# A nanobody against a DUF982 protein, one trial at a time

A phenylalanine on one helix is the most distinctive residue of this site, with leucines, alanines and a histidine nearby. The target is a DUF982 domain-containing protein from Rhizobiaceae, and the binder is a nanobody.

Target sequence: MASVITILFSSRWRRSVNVGTDDLLSLQIRGPADAIRHMRENFRCKSGPTYWHAFELCHAAVRGELQTEFARAPFVAACAEDDAVARGG

Starting nanobody: QVQLQESGGGLVQAGGSLRLSCVASGRTSSLKQTVWFRQAPGKERKFVAAIKDGTANYAESVKGRFTISRDNAKNTVHLQMNSLKPEDTAVYYCHSEADDEDEFYWGKGTQVTVSS

This is the structural model for those sequences.
Amino acid sequence: MASVITILFSSRWRRSVNVGTDDLLSLQIRGPADAIRHMRENFRCKSGPTYWHAFELCHAAVRGELQTEFARAPFVAACAEDDAVARGG
Amino acid sequence: QVQLQESGGGLVQAGGSLRLSCVASGRTSSLKQTVWFRQAPGKERKFVAAIKDGTANYAESVKGRFTISRDNAKNTVHLQMNSLKPEDTAVYYCHSEADDEDEFYWGKGTQVTVSS
């Protein structure tokens, strides 16, 4: 099966997402590829529908199937949920 | 509380068509971004199609066969599925973001079965 090789790895959201609570140490997540790496490497809880939704949509954006901006809000929601888990929520 | 309800699933022969609907009820909030996913037996849920602000996006496996559309008057999103194949067999879920971007809603899913 032929696949689209790599067309949108460098695609960026119009507005990046800043993650972290410390202004000096916050990370700037610039687009779906960055978001996937951050979710794999830094999330404390990698399960549940919110995580899965963001992960799949960011992958779809990287595959060129979904416009990059469609994946931003799902990623923001996943970050908020992961932050709530860290606070004992 | 807003609930999403999928409908339109069923059993159809290969080559046939189905039209799925995703309807929001319970609140007057508009649906902003709606995404259809599907989950085949034993597999992960996968992206199918999305619509936001009149712009539609499709997974490569369904492009040209499926059409997503929104009826703003009825706060309803449709997925027209043509030229169905056995590999389209799955439970189809809609997932939607309301105008308030802090809330996302899931439907319960509707079964689509395509027989040869």
């Amino acid at each position: 099966m032929a696949s689209v090789i790599t067309i949108l790895f460098s695609s960026r959201w119009r507005r990046s997402v800043n993650v972290g609570t410390d202004d000096l140490l916050s990370l700037q997540i610039r687009g779906p590829a960055d978001a996937i790496r951050h979710m794999r490497e830094n999330f404390r809880c990698k399960s549940g529908p919110t995580y899965w939704h963001a992960f799949e949509l960011c992958h779809a954006a990287v595959r060129g199937e979904l416009q990059t901006e469609f994946a931003r809000a799902p990623f923001v929601a996943a970050c908020a949920e992961d932050d709530a888990v860290a606070r004992g929520g | 509380q807003v609930q999403l309800q999928e409908s339109g699933g069923g059993l159809v022969q290969a080559g046939g068509s189905l039209r799925l609907s995703c309807v929001a009820s319970g609140r007057t909030s508009s649906l902003k971004q709606t995404v259809w996913f599907r989950q085949a037996p034993g597999k992960e849920r996968k992206f199918v199609a999305a619509i936001k602000d009149g712009t539609a996006n499709y997974a490569e496996s369904v492009k040209g066969r499926f059409t997503i559309s929104r009826d703003n008057a009825k706060n309803t999103v449709h997925l027209q599925m043509n030229s169905l194949k056995p590999e389209d067999t799955a439970v189809y879920y809609c997932h939607s973001e309301a105008d308030d971007e802090d809330e996302f809603y899931w439907g319960k899913g509707t079964q689509v079965t395509v027989s040869s």

Structures and outcomes alike are computed, so every statement about binding rests on prediction rather than measurement. Numbering is sequential along each chain, not by an antibody scheme.

At the start, the nanobody's Q33, A50 and K52 surround that phenylalanine, target F70, while its F37 and F47 cover target E56 and L57. Each trial makes substitutions in the current lead, initially the starting nanobody, and is compared with it.

## Trial 1

What follows from T34->M in CDR1 with K52->Q and N57->S in CDR2?

The variant is predicted to bind far more weakly and is dropped. T34 has no steady contact, but K52 lies against target F70, and N57 touches target L66 and hydrogen-bonds to the Q67 backbone. Losing these contacts may be responsible, though the variant cannot be placed reliably.

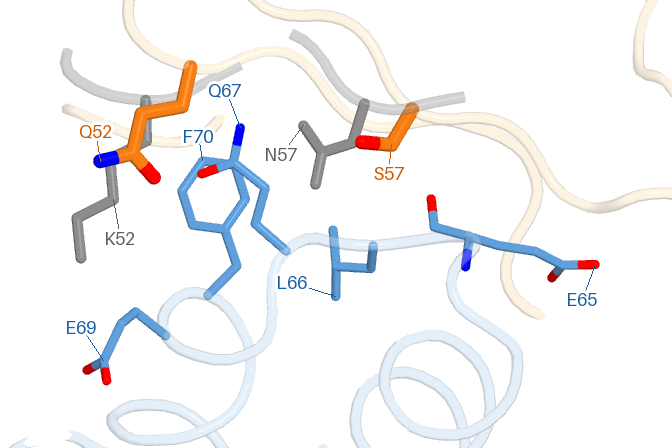
N57->S and K52->Q near target L66, Q67 and F70, with old side chains gray, new ones orange and target residues blue. The close-ups each come from a single predicted structure, whose polar contacts are dashed; the text goes by what most predictions agree on, which may be fewer bonds.

## Trial 2

How does H95->P in CDR3 fare?

Predicted binding hardly changes, so the lead stays. Proline keeps histidine's contact with target H53 but loses its hydrogen bond, suggesting that this bond is dispensable.

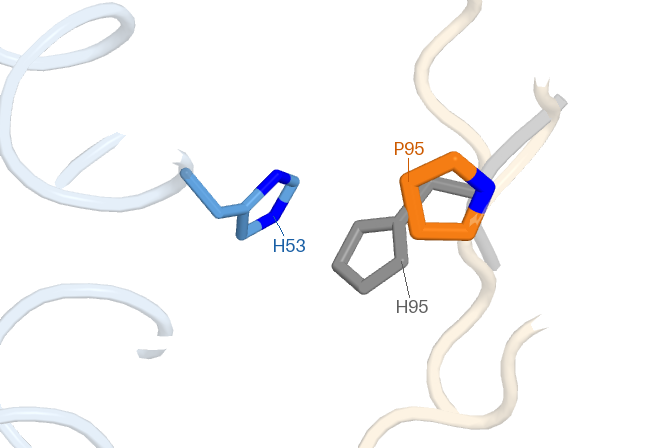
H95->P beside target H53.

## Trial 3

What does A59->Y in CDR2 do?

It is predicted to diminish binding and is discarded. Alanine only grazes target E65. A large ring may not fit there, but the variant's placement is too uncertain to tell.

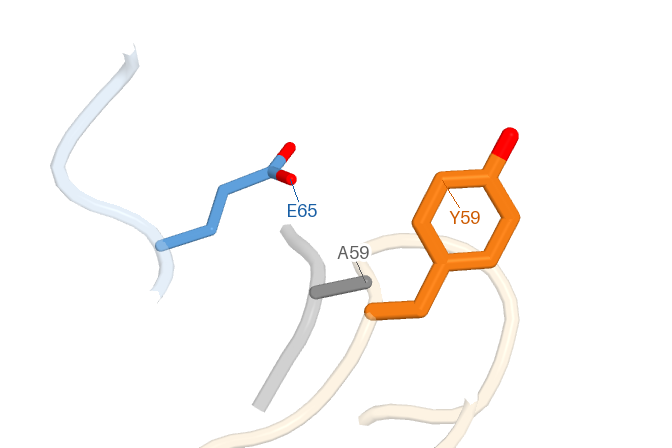
A59->Y beside target E65.

## Trial 4

What happens with A50->S, I51->M and K52->V in CDR2?

The set is computed to be strongly unfavorable and is rejected. A50 and K52 rest against target F70, which I51 brushes. Reshaping this cradle may unseat the ring, although no trustworthy complex emerges.

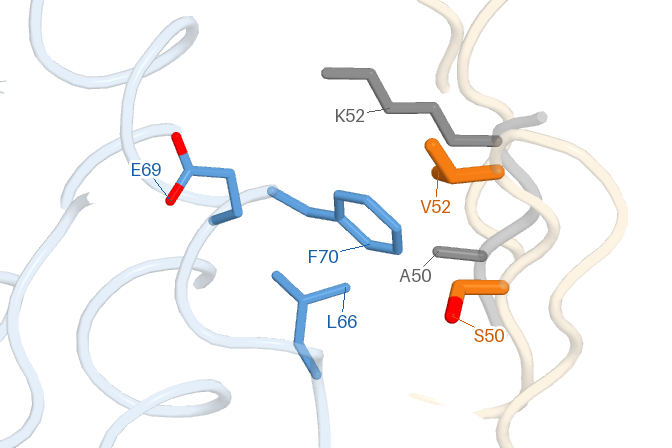
K52->V and A50->S near target L66 and F70.

## Trial 5

And A50->S with K52->R and T55->S?

This variant is predicted to bind worse and is set aside, again without a dependable pose. Arginine preserves the charge at 52, so charge alone seems insufficient. The polar serine beside target F70 is also suspect, as is trimming T55, which skims target Q67 and F70.

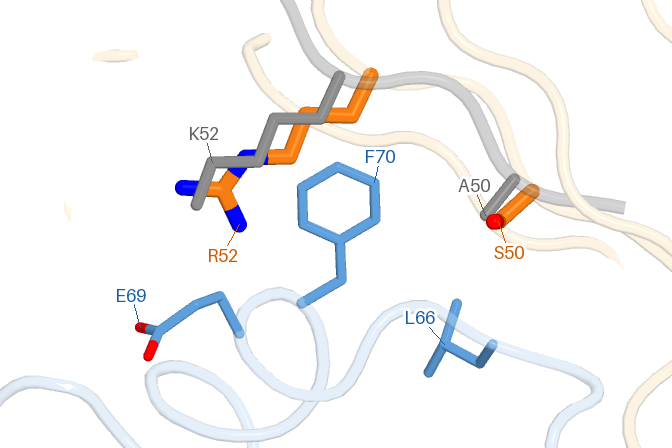
K52->R and A50->S near target L66 and F70.

## Trial 6

What is the effect of Q33->L in CDR1?

It is predicted to boost binding and gives the new lead. Glutamine touches target F70 and hydrogen-bonds to its backbone. Leucine gives up that bond but spans target F70 and P74, while the nanobody's A50 eases off F70. Covering both nonpolar rings appears to be worth more than the bond.

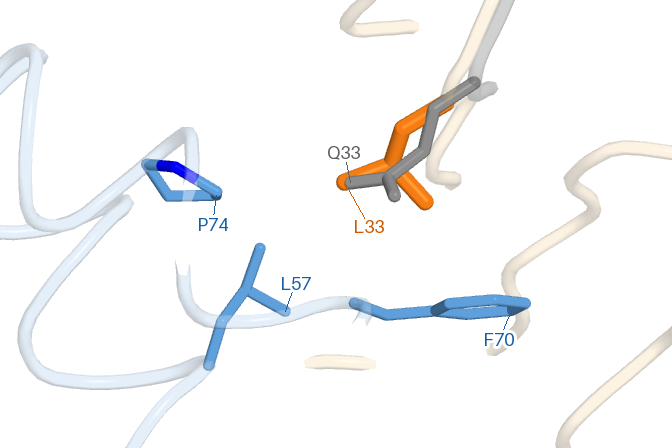
Q33->L near target L57, F70 and P74.

## Trial 7

What comes of A50->V and Y58->W in CDR2 with F104->M in CDR3?

Predicted binding falls sharply, and the lead stands. A50 and Y58 lightly touch target L66 and E65 respectively, while F104 covers target H53, A73, P74 and A77. Crowding in CDR2 is possible, but the contacts cannot identify a cause without a reliable pose.

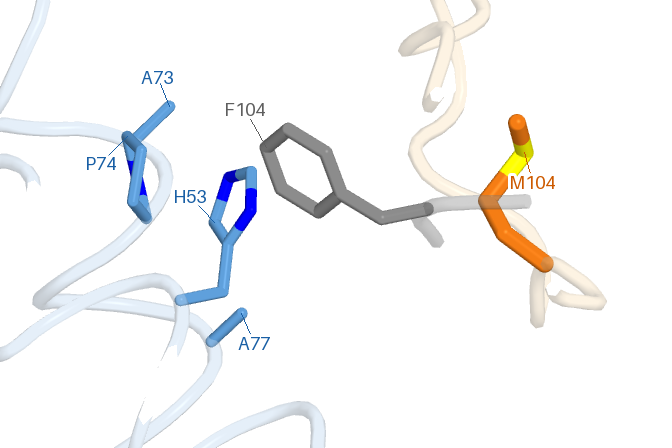
F104->M near target H53, A73, P74 and A77, with the variant laid onto the earlier design's pose.

## Trial 8

How does L33->A compare?

The variant is predicted to bind more weakly, so leucine stays. Alanine keeps target F70 but cannot reach P74, and the nanobody's A50 replaces its T55 against F70. Like trial 6, this suggests that nonpolar reach matters at 33.

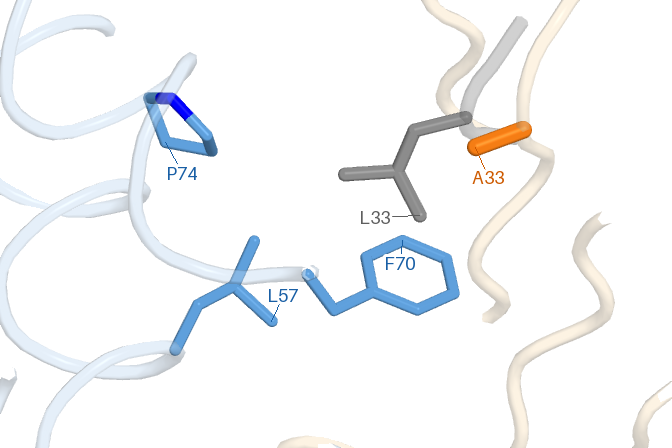
L33->A near target L57, F70 and P74.

## Trial 9

What does T55->I in CDR2 change?

It is computed to be about neutral and is not kept. Both branched side chains lean on target F70, so threonine's hydroxyl seems unimportant.

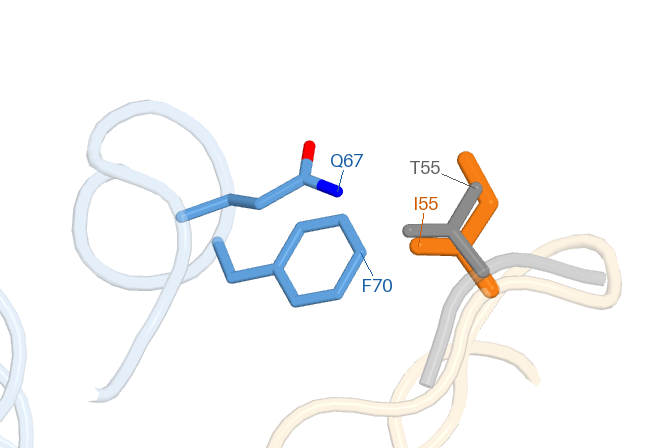
T55->I near target Q67 and F70.

## Trial 10

What about the charge reversal E103->R in CDR3?

Predicted binding stays level, and the lead is unchanged. Neither residue holds a steady contact, which probably explains the indifference, although the nanobody's V35 gains contact with target H53.

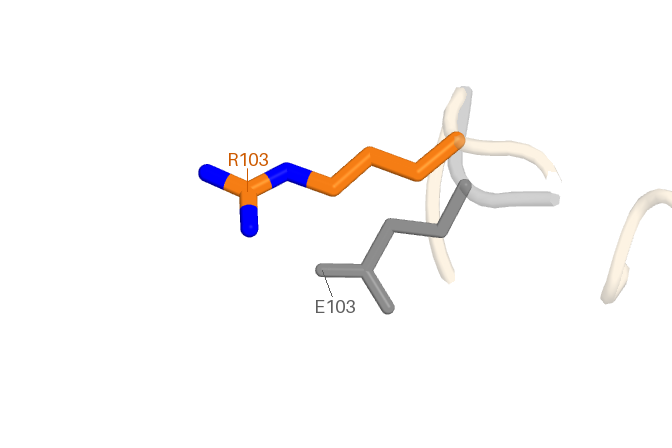
E103->R, with no target residue close enough to draw.

## Trial 11

How do Y58->I and A59->H in CDR2 work with H95->S in CDR3?

Together they are computed to be unfavorable and are dropped. The new H59 touches and hydrogen-bonds to target E65, but the nanobody's E60 loses its backbone bond there and I58 drifts clear. Serine at 95 still bonds to target H53 but no longer packs against it. The losses may outweigh the gain.

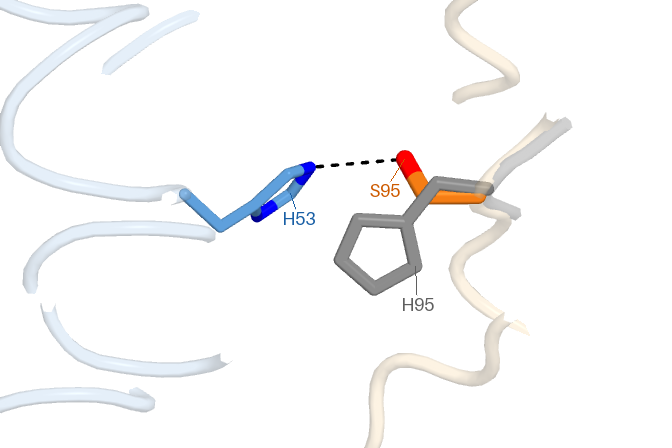
H95->S beside target H53.

## Trial 12

What results from E97->V, E103->R and F104->A in CDR3?

The variant is predicted to bind more tightly and becomes the lead, carrying all three forward. Glutamate at 97 only skims target A73, whereas valine settles on A73 and P74, nonpolar surface that F104 previously covered. A104 just brushes target T50 and A77, and R103 grazes A77. The nanobody's R45 gains a hydrogen bond to target H53, and its W106 reaches target T50.

Since E103->R alone is neutral in trial 10, repacking by the other two is a plausible explanation, but neither is isolated.

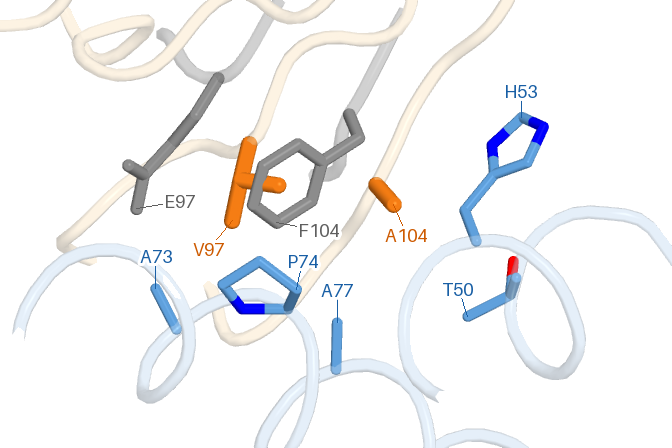
F104->A and E97->V near target T50, H53, A73, P74 and A77.

## Trial 13

What does H95->F do?

It leaves predicted binding much the same and is not adopted. Phenylalanine stays against target H53 and adds P74, but forfeits the hydrogen bond. As with proline, nonpolar contact seems sufficient.

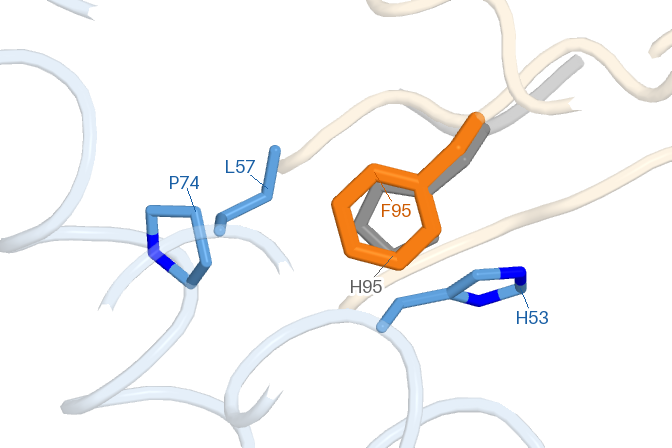
H95->F near target H53, L57 and P74.

## Trial 14

How does D102->Y in CDR3 turn out?

The variant is predicted to bind about equally well, so aspartate remains. Tyrosine retains contact with target V76 and adds A73, but the extra coverage evidently counts for little.

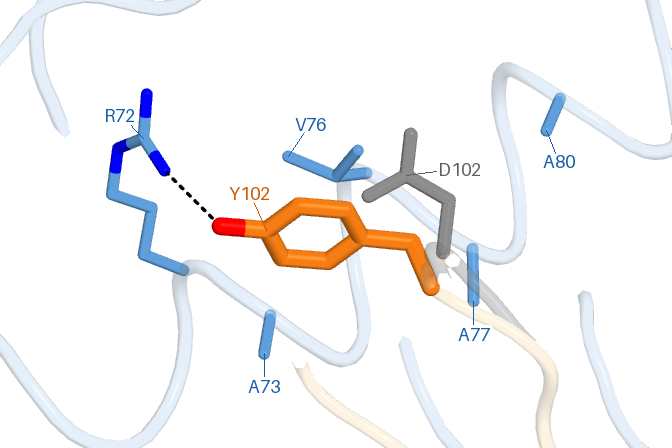
D102->Y near target A73, V76 and A77.

## Trial 15

What follows from A104->S?

No real change in binding is predicted, and alanine stays. Both small residues only skirt target T50 and A77, probably leaving the hydroxyl little to do.

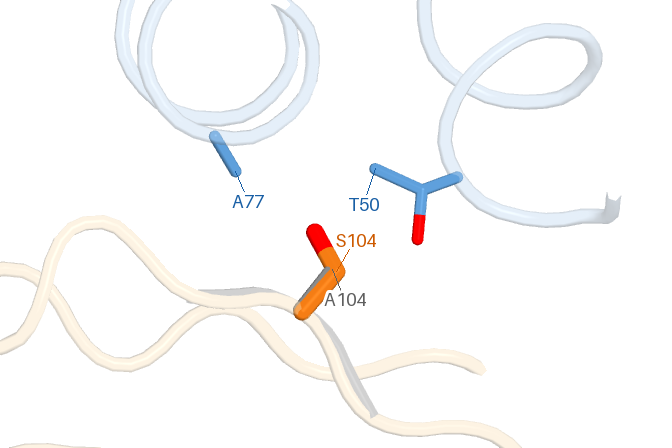
A104->S near target T50 and A77.

## Trial 16

What happens with L33->M and V35->L in CDR1 and T55->W in CDR2?

They are predicted to diminish binding greatly and are rejected. L33 and T55 flank target F70, and V35 meets target L57. Longer or bulkier side chains may overfill this region, though no credible pose is available to confirm it.

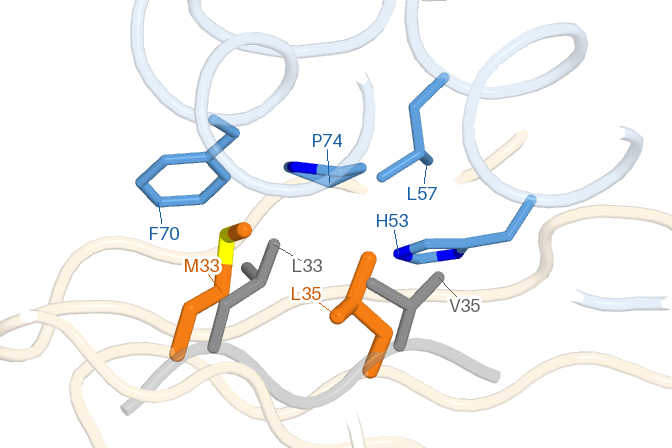
L33->M and V35->L near target L57, F70 and P74.

## Trial 17

What is the effect of N57->Q, Y58->T and A59->T in CDR2?

The set is computed to be roughly neutral, and the lead holds. Glutamine keeps target L66 and the bond to the Q67 backbone but leaves F70. T58 grazes target E65 as tyrosine does, and T59 hydrogen-bonds to it. The nanobody's K46 also moves away from the like-charged target R63. These shifts may cancel, or each may be minor.

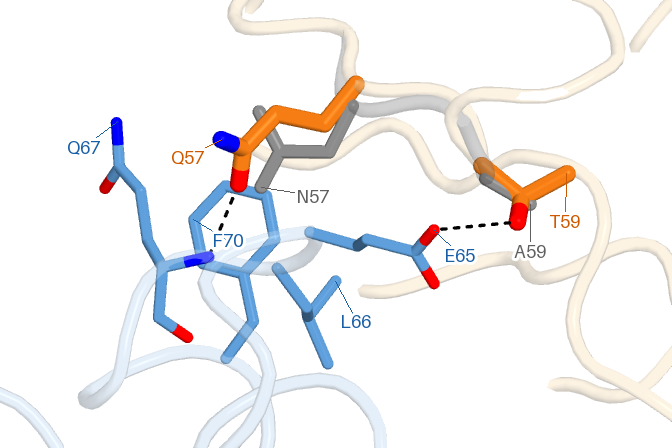
N57->Q and A59->T near target E65, L66, Q67 and F70.

## Trial 18

How do A50->P and Y58->H in CDR2 fare with D99->S in CDR3?

The variant is predicted to bind far worse and is discarded, with its placement uncertain. The original contacts are all light: A50 with target L66 and F70, Y58 with target E65, and D99 with target A73. They do not explain the drop, though proline could distort the nanobody's strand.

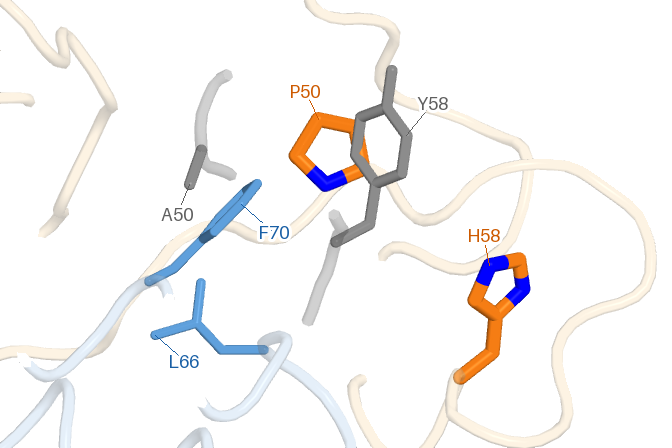
A50->P and Y58->H near target L66 and F70, with the variant laid onto the earlier design's pose.

## Trial 19

What comes of A50->F and T55->H in CDR2 with A104->Q in CDR3?

A large loss of binding is predicted, so the lead remains. Positions 50 and 55 border target F70, and 104 borders target T50 and A77. All three side chains grow, which suggests crowding, but no convincing complex forms.

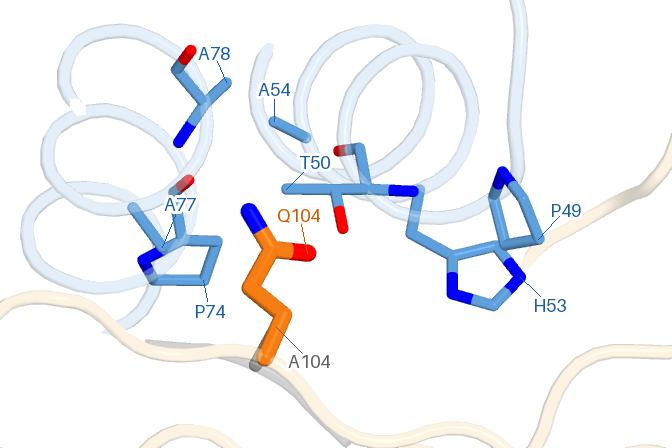
A104->Q near target T50, H53 and A77, with the variant laid onto the earlier design's pose.

## The resulting design

The overall best is the design from trial 12, carrying Q33->L, E97->V, E103->R and F104->A. It is predicted to bind far better than the start, with a confidently modelled interface.

Final nanobody: QVQLQESGGGLVQAGGSLRLSCVASGRTSSLKLTVWFRQAPGKERKFVAAIKDGTANYAESVKGRFTISRDNAKNTVHLQMNSLKPEDTAVYYCHSVADDEDRAYWGKGTQVTVSS

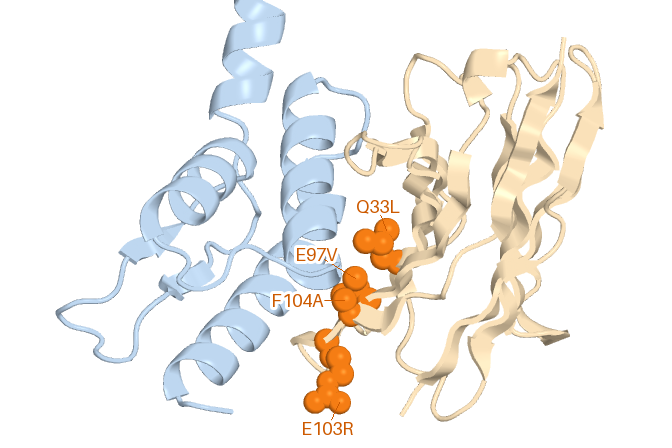
The whole final complex, with the target pale blue, the nanobody pale orange and side chains that differ from the start as orange spheres.

## What this target wants

The predictions favor moderately sized nonpolar side chains over target F70, A73 and P74: leucine at nanobody position 33 and, in combination with a small residue at 104, valine at 97. Position 95 seems to need packing against target H53 more than a hydrogen bond, and 57 suits an amide that bonds to the target Q67 backbone. The nanobody's F37 and F47 cover target E56 and L57 throughout the leads, though neither is varied.

The predictions argue against alanine at 33 and tyrosine at 59. They also favor leaving the nanobody's A50 and K52 alone and avoiding bulky rings at 55, although that evidence comes only from combined substitutions. Extra contacts at the margins, such as those from 102, bring no clear predicted gain.